# Self-Study: Fitting a Two-Helix Binder to a Basic, Partly Greasy Surface

The target is a DNA polymerase ligase N-terminal domain-containing protein from Dactylosporangium. The site poses a mixed chemical problem. Arg18, Arg38, Arg45 and Arg48 bring positive charge, Leu49, Ile102, Trp108 and Leu109 offer hydrophobic surface, and His46, Asn47, Thr104, Asp105 and Asp107 can form polar contacts. A binder has to satisfy all three characters at once.

The binder is a 74-residue miniprotein. Its helix 1 and helix 2 carry most of the interface, with a short loop between them and another after helix 2. Each design below changes the reference, meaning the best design so far. All structures and outcomes here are computed, not measured, and may be mistaken.

Target sequence: MDDQGRATFVLHEHAKPRHHFDLRLEEDGVLRSWAVPRGLPDDPRHNRLAVAVPDHDLEHLTYTDADKSIADIGWWQEVDRNDKRIVFTLHGRGAPRTYALIRTDSDWLLHLMKA

Starting binder, the first reference: MKFEDLSEEDQEIVRKVEKNMRVVIEVSREDNREQIEEFVDDYFEVEVGDSTSPEVIEAKQEAVRLIDELLKSQ

The predicted pose of the binder on its target:
């Protein structure tokens, strides 16, 4: 939780073993996590793969080292949710953006919602 | 090469990318061929861990071709 009781998020960037990103959303006392090899989409027409990975402890939110950095950090809010998708707004370092994580068969797609 | 000639691992990648692309088409209402190449590349990176050997490059090219054919057929 941030200092206003809001759920936090972080987008971690990893240099190794191969350049990739992890999106982490605080929920229920843990960091729900997806590997997003290419990071967050910039265009509603350009969806990105998201692979669900194990939850992480909250201390991981700000963890960094020589090969891991914080690409974005802030708070998030749920807009809509059902069995197949989570729509949420990220309030990071820039302007807020709304995304959908959409379940496919085995994985998820990360979609940038139109403004 | 035909889908049936692929290894089980490569067949699974083809199926995952096909499913991803059908959702992309539904959500975005546009065909995006670059998305096929990106998803194939991503799965080979994540699941195989080798994106540069001649065999992997050929396997990725075949997967992209097969997925494009599958999406054109119903």
């Amino acid at each position: 939780m941030d200092d206003q009781g809001r759920a936090t998020f972080v987008l971690h960037e990893h240099a190794k073993p191969r350049h990739h990103f992890d999106l982490r959303l605080e929920e229920d006392g843990v960091l729900r996590s997806w590997a997003v090899p290419r990071g967050l989409p910039d265009d509603p027409r350009h969806n990105r793969l998201a692979v669900a990975v194990p939850d992480h402890d909250l201390e991981h939110l700000t963890y960094t080292d020589a090969d891991k950095s914080i690409a974005d950090i802030g708070w998030w809010q749920e807009v809509d949710r059902n069995d197949k998708r989570i729509v949420f707004t990220l309030h990071g370092r820039g302007a807020p953006r709304t995304y959908a994580l959409i379940r496919t068969d085995s994985d998820w797609l990360l979609h940038l919602m139109k403004a | 090469m035909k889908f049936e000639d692929l290894s089980e691992e490569d067949q699974e990648i083809v199926r995952k990318v096909e499913k991803n692309m059908r959702v992309v088409i539904e959500v975005s209402r546009e065909d995006n061929r670059e998305q096929i190449e990106e998803f194939v590349d991503d799965y080979f990176e994540v699941e195989v861990g080798d994106s540069t050997s001649p065999e992997v490059i050929e396997a990725k090219q075949e997967a992209v071709r097969l997925i494009d054919e599958l999406l054109k057929s119903q």

## 1. V27I, Q35E and F39N

Problem: If V27I (helix 1), Q35E and F39N (both helix 2) were made together, would you call the result a stronger or weaker binder?

Solution: Weaker, and by a wide predicted margin, so the reference stays. In the reference, the binder's Val27 packs against the target's Ile102 and His111, Gln35 hydrogen-bonds to His46 and to the backbone of Asn47, and Phe39 covers Leu49 and Leu109. The model finds no trustworthy placement for the new side chains. F39N puts a polar group where a hydrophobic one met two leucines, which probably hurts, but the three changes cannot be separated.

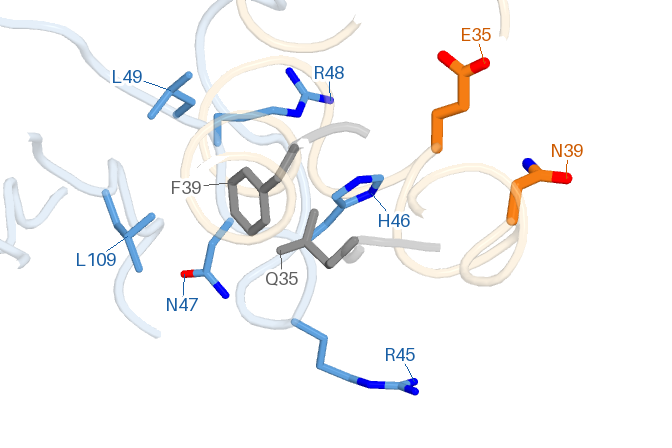
Close-up of Q35E and F39N, laid onto the earlier design's pose, near the target's Asn47, Leu49 and Leu109; the old side chains are gray, the new ones orange and the target's residues blue. Dashes in these pictures mark polar contacts in a single prediction; the discussion ignores those that don't recur across predictions.

## 2. E12I and E30R

Problem: Weaker or stronger: the binder with E12I (helix 1) and E30R (the loop between the helices)?

Solution: Weaker, with a large predicted loss; the reference is kept. Residue 12 has no steady target contact before or after. Glu30 lies against the target's Arg45, and Arg30 stays there but now brings positive charge to positive charge. That repulsion is a likely cost. The binder's Ser28 also loses its hydrogen bond to Asn47.

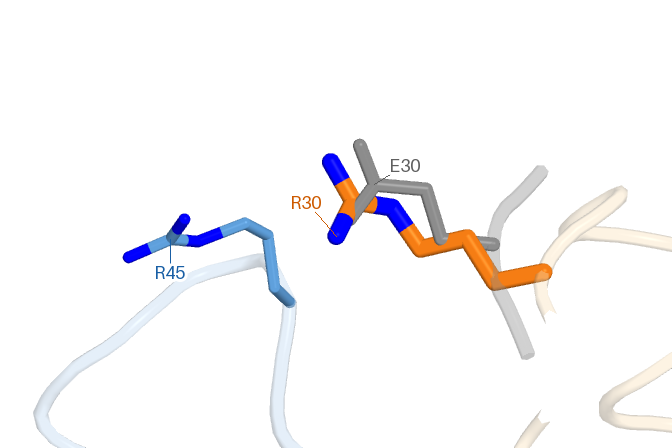
Close-up of E30R beside the target's Arg45.

## 3. S28E, D42N and Y43R

Problem: Describe the binding consequence of the S28E, D42N and Y43R variant. Residue 28 is in helix 1, the others in helix 2.

Solution: Decline, and a large one by prediction, so nothing is carried forward. In the reference, Ser28 hydrogen-bonds to Asn47 and to the backbone of Pro44, Asp42 forms a salt bridge with Arg38, and Tyr43 packs on Leu49 and hydrogen-bonds to Asp107. None of the replacements has a reliable modelled position. D42N removes the negative charge facing Arg38, a plausible part of the loss, though the design does not isolate it.

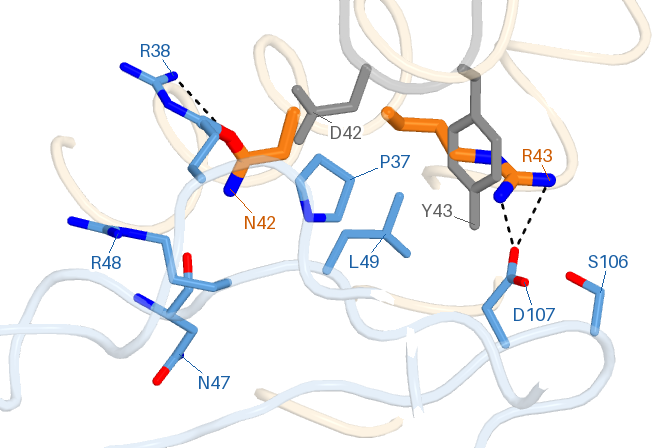
Close-up of D42N and Y43R near the target's Arg38, Leu49 and Asp107.

## 4. E30K, Q35L and D41E

Problem: True or false: the variant with E30K (loop), Q35L and D41E (both helix 2) binds the target less tightly than the reference does.

Solution: True; it is predicted to bind far less tightly, and the reference stands. Glu30 packs on the target's Arg45, Gln35 hydrogen-bonds to His46 and the backbone of Asn47, and Asp41 pairs with Arg38. The new pose is too uncertain to read. Leucine cannot replace the hydrogen bonds of Gln35, which may matter here, but E30K and D41E change at the same time.

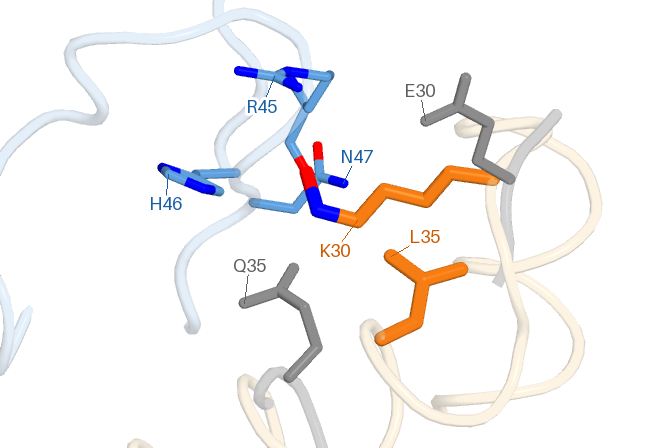
Close-up of Q35L and E30K near the target's Arg45, His46 and Asn47.

## 5. E30R, F39L and E45P

Problem: What consequence do E30R (loop), F39L and E45P (both helix 2) have for the binding of the binder to the target?

Solution: Binding becomes much weaker in the prediction, and the reference is unchanged. Arg30 again faces the target's Arg45 with like charge. Leu39 keeps Leu49 but drops Leu109. Pro45 loses the salt bridge that Glu45 made with Arg18, although the backbone of the binder's Asp41 now hydrogen-bonds to that arginine. Losing favorable charge at two arginines probably contributes; the share due to F39L is unknown.

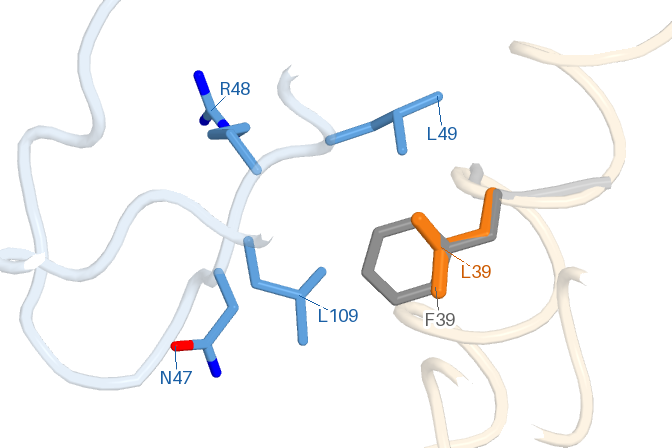
Close-up of F39L near the target's Leu49 and Leu109.

## 6. E38D and Y43R

Problem: Could you kindly advise me whether E38D and Y43R, both in helix 2, weaken or strengthen the grip of this binder on the target?

Solution: They weaken it, and the expected drop is large; the reference remains. Glu38 forms a salt bridge with the target's Arg38 and a hydrogen bond to His46, while Tyr43 packs on Leu49 and hydrogen-bonds to Asp107. The model does not place either new side chain with confidence. Aspartate keeps the charge of glutamate but is shorter, so it may reach its partners less well. Y43R could equally be responsible.

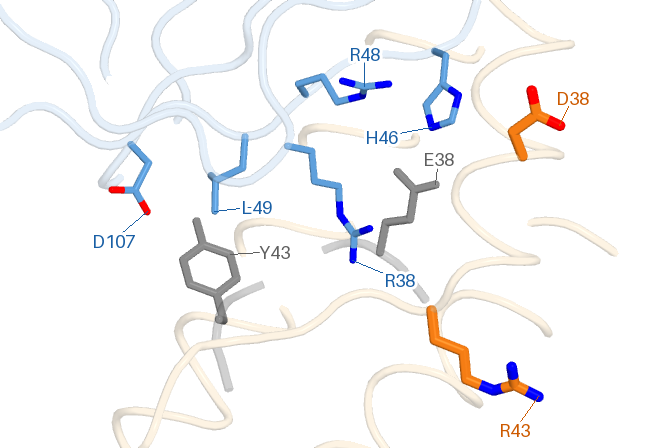
Close-up of E38D and Y43R, laid onto the earlier design's pose, near the target's Arg38, His46 and Asp107.

## 7. K16H and F39L

Problem: If K16H (helix 1) and F39L (helix 2) were made, would you call the result a stronger or weaker binder?

Solution: Weaker, by a large predicted margin, so neither change is kept. Residue 16 grazes the target's Ser106 and Asp107 both as lysine and as histidine. Leu39 holds Leu49 but gives up Leu109, which the binder's Val24 now touches instead. Ser28 loses its hydrogen bond to Asn47, while Gln35 gains one to the backbone of Arg45. These modest shifts do not clearly explain so large a fall.

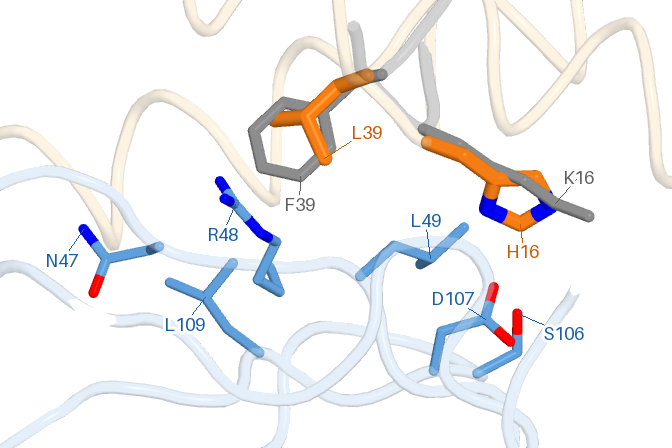
Close-up of F39L and K16H near the target's Leu49, Leu109, Ser106 and Asp107.

## 8. S28N and Y43K

Problem: Weaker or stronger: the binder with S28N (helix 1) and Y43K (helix 2)?

Solution: Weaker, again far weaker by prediction; the reference holds. Asn28 keeps the hydrogen bond to the backbone of the target's Pro44 and packs on Arg45, but loses the one to Asn47. Lys43 trades packing on Leu49 and a hydrogen bond to Asp107 for a salt bridge with Asp107. In helix 1, Asn20 and Val23 lose Leu109, though Val24 gains it. Reduced hydrophobic contact may outweigh the new charge pair.

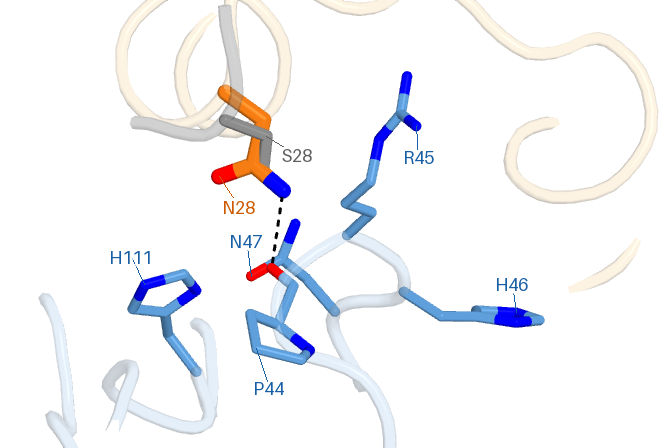
Close-up of S28N near the target's Pro44, Arg45 and Asn47.

## 9. V24Y and G49F

Problem: Describe the binding consequence of the V24Y (helix 1) and G49F (the loop after helix 2) variant.

Solution: Decline, predicted to be large, so the reference stays. Tyr24 still packs on the target's Asn47 and adds a hydrogen bond to the backbone of Arg45. Phe49 gains a hydrogen bond from its own backbone to Arg18. Against this, Ser28 loses its hydrogen bond to Asn47 and Glu45 no longer packs on Arg18. The bulk of tyrosine may disturb its surroundings, but G49F could share the blame.

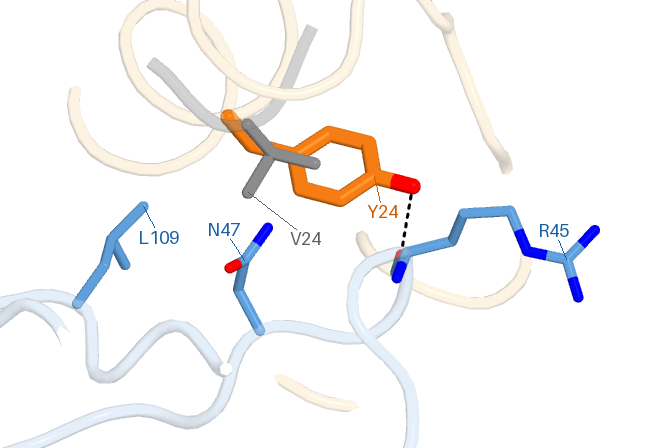
Close-up of V24Y near the target's Arg45, Asn47 and Leu109.

## 10. V24A and F44Y

Problem: True or false: the V24A (helix 1) and F44Y (helix 2) variant binds the target less tightly than the reference does.

Solution: False; it is predicted to bind more tightly, and it becomes the new reference. Ala24 packs on the target's Asn47 just as Val24 did, and residue 44 has no steady target contact before or after. The listed contacts therefore do not explain the gain, and neither change can claim it alone.

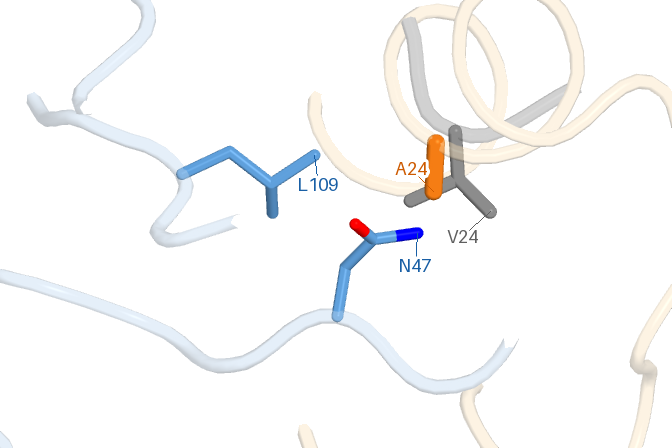
Close-up of V24A near the target's Asn47 and Leu109.

## 11. K19S, N20L and S51P

Problem: What consequence do K19S, N20L (both helix 1) and S51P (the loop after helix 2) have for the binding of the binder to the target?

Solution: Binding becomes stronger in the prediction, and all three changes enter the reference. Ser19 gives up the salt bridge of Lys19 with the target's Asp105 but hydrogen-bonds to that residue's backbone. Leu20 loses the hydrogen bond of Asn20 to Thr104 and packs instead on Leu49, Thr104 and Leu109. Pro51, like Ser51, has no steady contact. Added hydrophobic contact at residue 20 is a reasonable explanation, though not an isolated one.

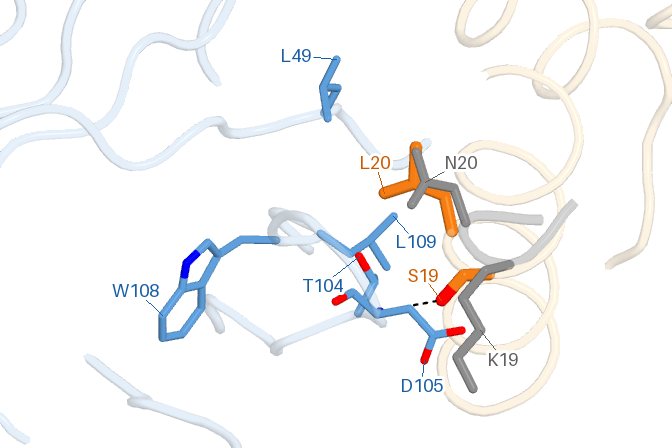
Close-up of N20L and K19S near the target's Leu49, Thr104, Asp105 and Leu109.

## 12. L20D, V48L and P51K

Problem: Could you kindly advise me whether L20D (helix 1), V48L and P51K (both in the loop after helix 2) weaken or strengthen the grip of this binder on the target?

Solution: They weaken it, and the computed loss is large; the reference does not move. Asp20 hydrogen-bonds to the target's Thr104 but abandons Leu49 and Leu109. Residues 48 and 51 have no steady contact in either design. Elsewhere, Asp41 gains a salt bridge with Arg38, yet the prediction still falls. A charged group is a poor partner for two leucines, which likely counts against L20D.

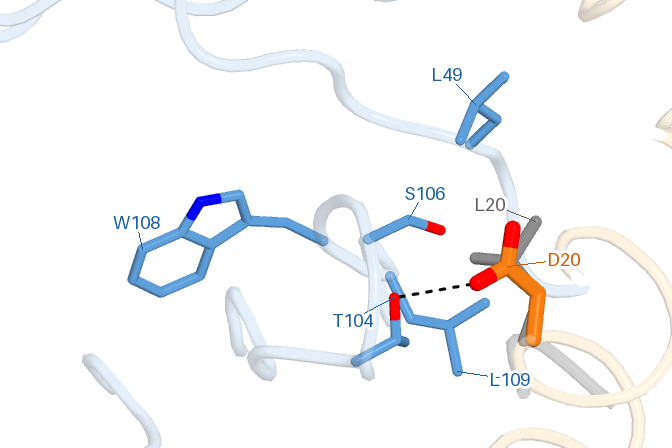
Close-up of L20D near the target's Leu49, Thr104 and Leu109.

## 13. A24E, E38Y and D41S

Problem: If A24E (helix 1), E38Y and D41S (both helix 2) were made, would you call the result a stronger or weaker binder?

Solution: Weaker, with a large predicted drop, so the reference is retained. Glu24 gains a hydrogen bond to the target's Asn47 but loses contact with Leu109. Tyr38 still packs on Arg38 but gives up the hydrogen bond to His46 and the salt bridge with Arg48. Residue 41 only grazes Arg38 either way. Ser28 also loses both of its hydrogen bonds. Removing the negative charge at residue 38 probably hurts beside two arginines, but A24E is not cleared.

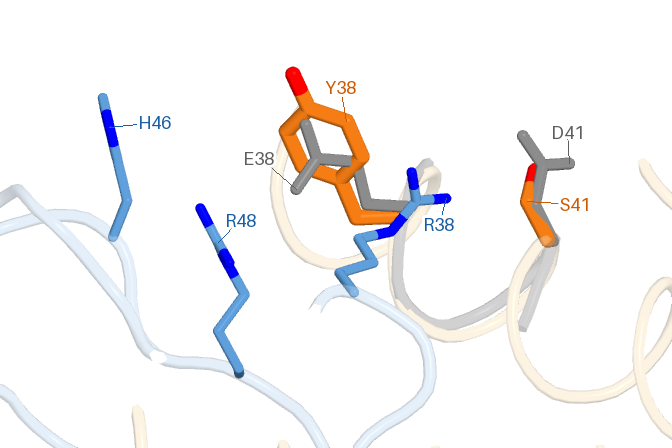
Close-up of E38Y and D41S near the target's Arg38, His46 and Arg48.

## 14. D10H, K16A and Y43K

Problem: Weaker or stronger: the binder with D10H, K16A (both helix 1) and Y43K (helix 2)?

Solution: Neither; the predicted binding is about the same, and the reference is kept. Residue 10 has no steady contact. Ala16 loses most of the packing of Lys16 on the target's Ser106. Lys43 still packs on Leu49 and Asp107, and swaps the hydrogen bond to Asp107 for a salt bridge. That opposite-charge pair may compensate for the lost tyrosine.

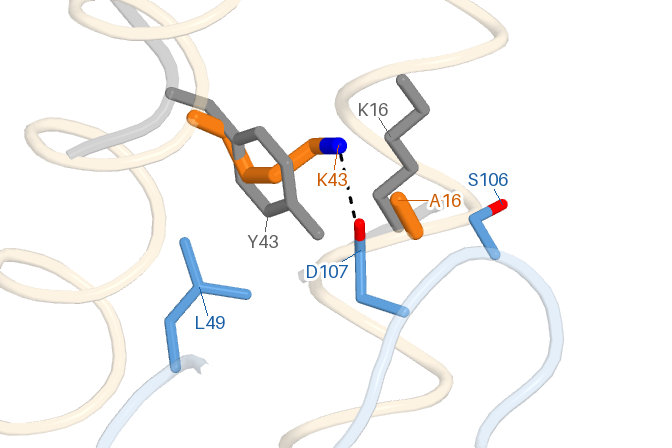
Close-up of Y43K and K16A near the target's Leu49, Ser106 and Asp107.

## 15. K16T, E30K and F39L

Problem: Describe the binding consequence of the K16T (helix 1), E30K (loop) and F39L (helix 2) variant.

Solution: Decline, a large one in the prediction, and the reference stays. Thr16 only brushes the target's Ser106 and Asp107. Lys30 puts positive charge near Arg45, where Glu30 had packed. Leu39 keeps Leu49 but loses Asn47, Arg48 and Leu109. Charge repulsion at Arg45 is a likely contributor, though the three changes arrive together.

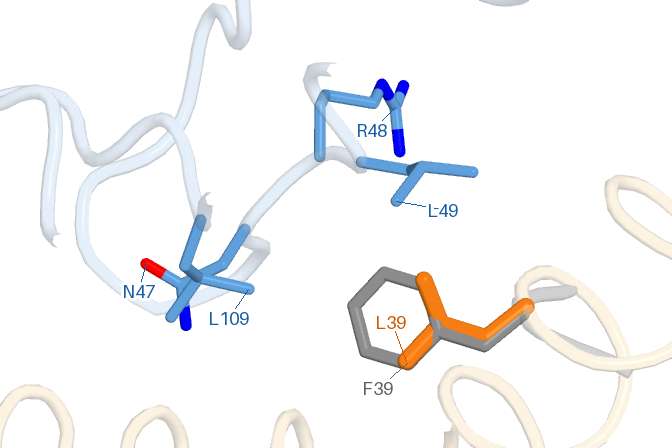
Close-up of F39L near the target's Asn47, Arg48, Leu49 and Leu109.

## 16. V23A and S28N

Problem: True or false: the V23A and S28N variant, with both changes in helix 1, binds the target less tightly than the reference does.

Solution: False; binding is predicted to be roughly equal, and the reference is not replaced. Ala23 keeps the target's Leu109 but loses Ile102 and Thr104, as expected of a smaller side chain. Asn28 preserves both hydrogen bonds of Ser28, to Asn47 and the backbone of Pro44, and adds packing on Arg45. The two changes may offset each other, or each may matter little.

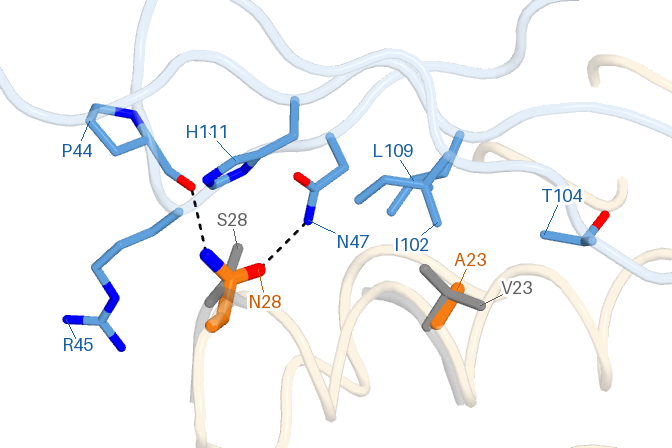
Close-up of S28N and V23A near the target's Pro44, Asn47, Ile102 and Leu109.

## 17. D31L, Q35N and F39L

Problem: What consequence do D31L (loop), Q35N and F39L (both helix 2) have for the binding of the binder to the target?

Solution: Binding becomes stronger in the prediction, and this design becomes the reference. Residue 31 has no steady contact. Asn35 keeps every contact of Gln35, including hydrogen bonds to the target's Asn47 and its backbone. Leu39 holds Arg48 and Leu49 while giving up Asn47 and Leu109. Elsewhere, Asn32 gains a hydrogen bond to the backbone of Arg45 and Glu45 a salt bridge with Arg18, while Ser19 loses Asp105. The added polar contacts may help, but no single change earns the credit.

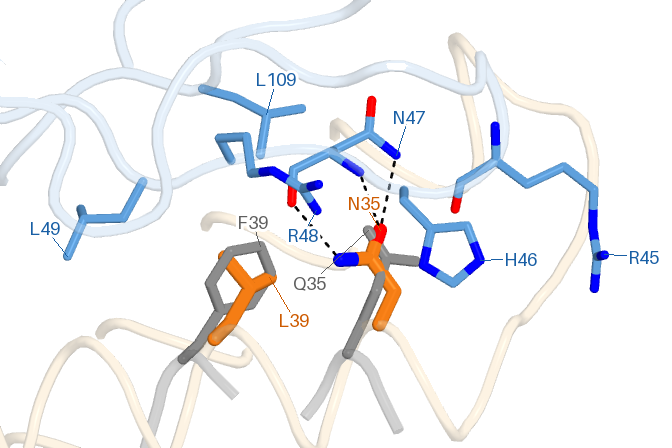
Close-up of Q35N and F39L near the target's His46, Asn47, Arg48 and Leu49.

## 18. L20Q, D42P and Y43L

Problem: Could you kindly advise me whether L20Q (helix 1), D42P and Y43L (both helix 2) weaken or strengthen the grip of this binder on the target?

Solution: They weaken it, by a large predicted amount, so the reference is unchanged. Leu20 packs on the target's Thr104 and Leu109, Asp42 forms a salt bridge with Arg38, and Tyr43 packs on Leu49 and hydrogen-bonds to Asp107. The variant's pose is too uncertain to show what replaces these. Proline cannot supply the negative charge of Asp42, a probable loss, but not one that can be separated from the others.

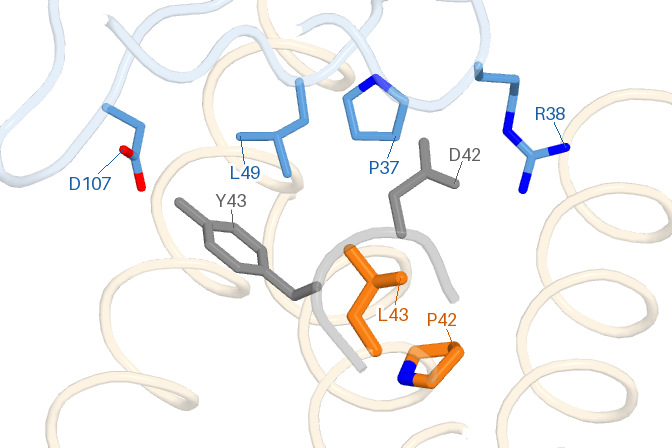
Close-up of D42P and Y43L, laid onto the earlier design's pose, near the target's Arg38, Leu49 and Asp107.

## 19. S28N, D41E and Y43K

Problem: If S28N (helix 1), D41E and Y43K (both helix 2) were made, would you call the result a stronger or weaker binder?

Solution: Neither; it is predicted to be comparable to before, and the reference stays. Asn28 keeps both hydrogen bonds of Ser28, and residue 41 grazes the target's Arg38 either way. Lys43 still packs on Leu49 and exchanges a hydrogen bond to Asp107 for a salt bridge. Like-for-like polar and charged contacts plausibly explain the even result.

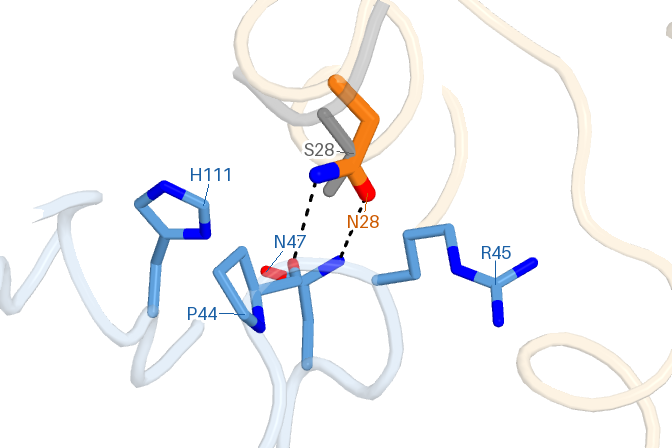
Close-up of S28N near the target's Pro44, Arg45 and Asn47.

## The design that remains

The best design is the one from problem 17, carrying V24A, F44Y, K19S, N20L, S51P, D31L, Q35N and F39L. It is predicted to bind far more strongly than the starting binder.

Final binder: MKFEDLSEEDQEIVRKVESLMRVAIEVSRELNRENIEELVDDYYEVEVGDPTSPEVIEAKQEAVRLIDELLKSQ

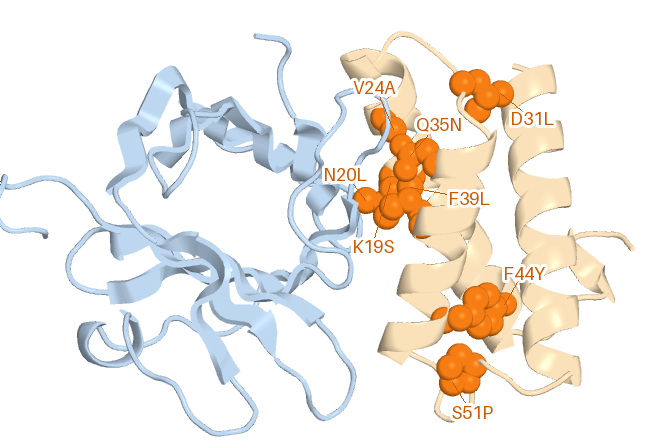
The whole final complex, with the target pale blue, the binder pale orange and the side chains that differ from the start shown as orange spheres.

## What this target wants from a binder

The predictions favor a hydrophobic face on helix 1. Leu20, Val23, Ala24 and Val27 meet the target's Ile102, Thr104, Leu109, Asn47 and His111. Leucine at residue 20 arrives with a gain, and both polar replacements of it come with large losses. At residue 24, small alanine fares well, while the tyrosine and glutamate variants fall. V23A seems tolerated alongside S28N.

They also favor negative charge opposite the arginines: Glu30 at Arg45, Glu38 at Arg48, Asp42 at Arg38 and Glu45 at Arg18. Lysine or arginine at residue 30 is best avoided, since every design with one falls far, though always with other changes present.

Small polar side chains suit residues 28 and 35, which hydrogen-bond around Pro44 and Asn47. Serine and asparagine both appear workable at 28, and asparagine at 35 does well in its one trial. Residue 43 should reach both Leu49 and Asp107. Tyrosine does so, and lysine holds level in two of its three designs, while the arginine and leucine designs all drop.

Residue 39 stays open: F39L appears in three much weaker designs and one stronger one, so its effect seems to depend on its companions. Because nearly every design combines changes, these are leanings to test one at a time, not settled rules.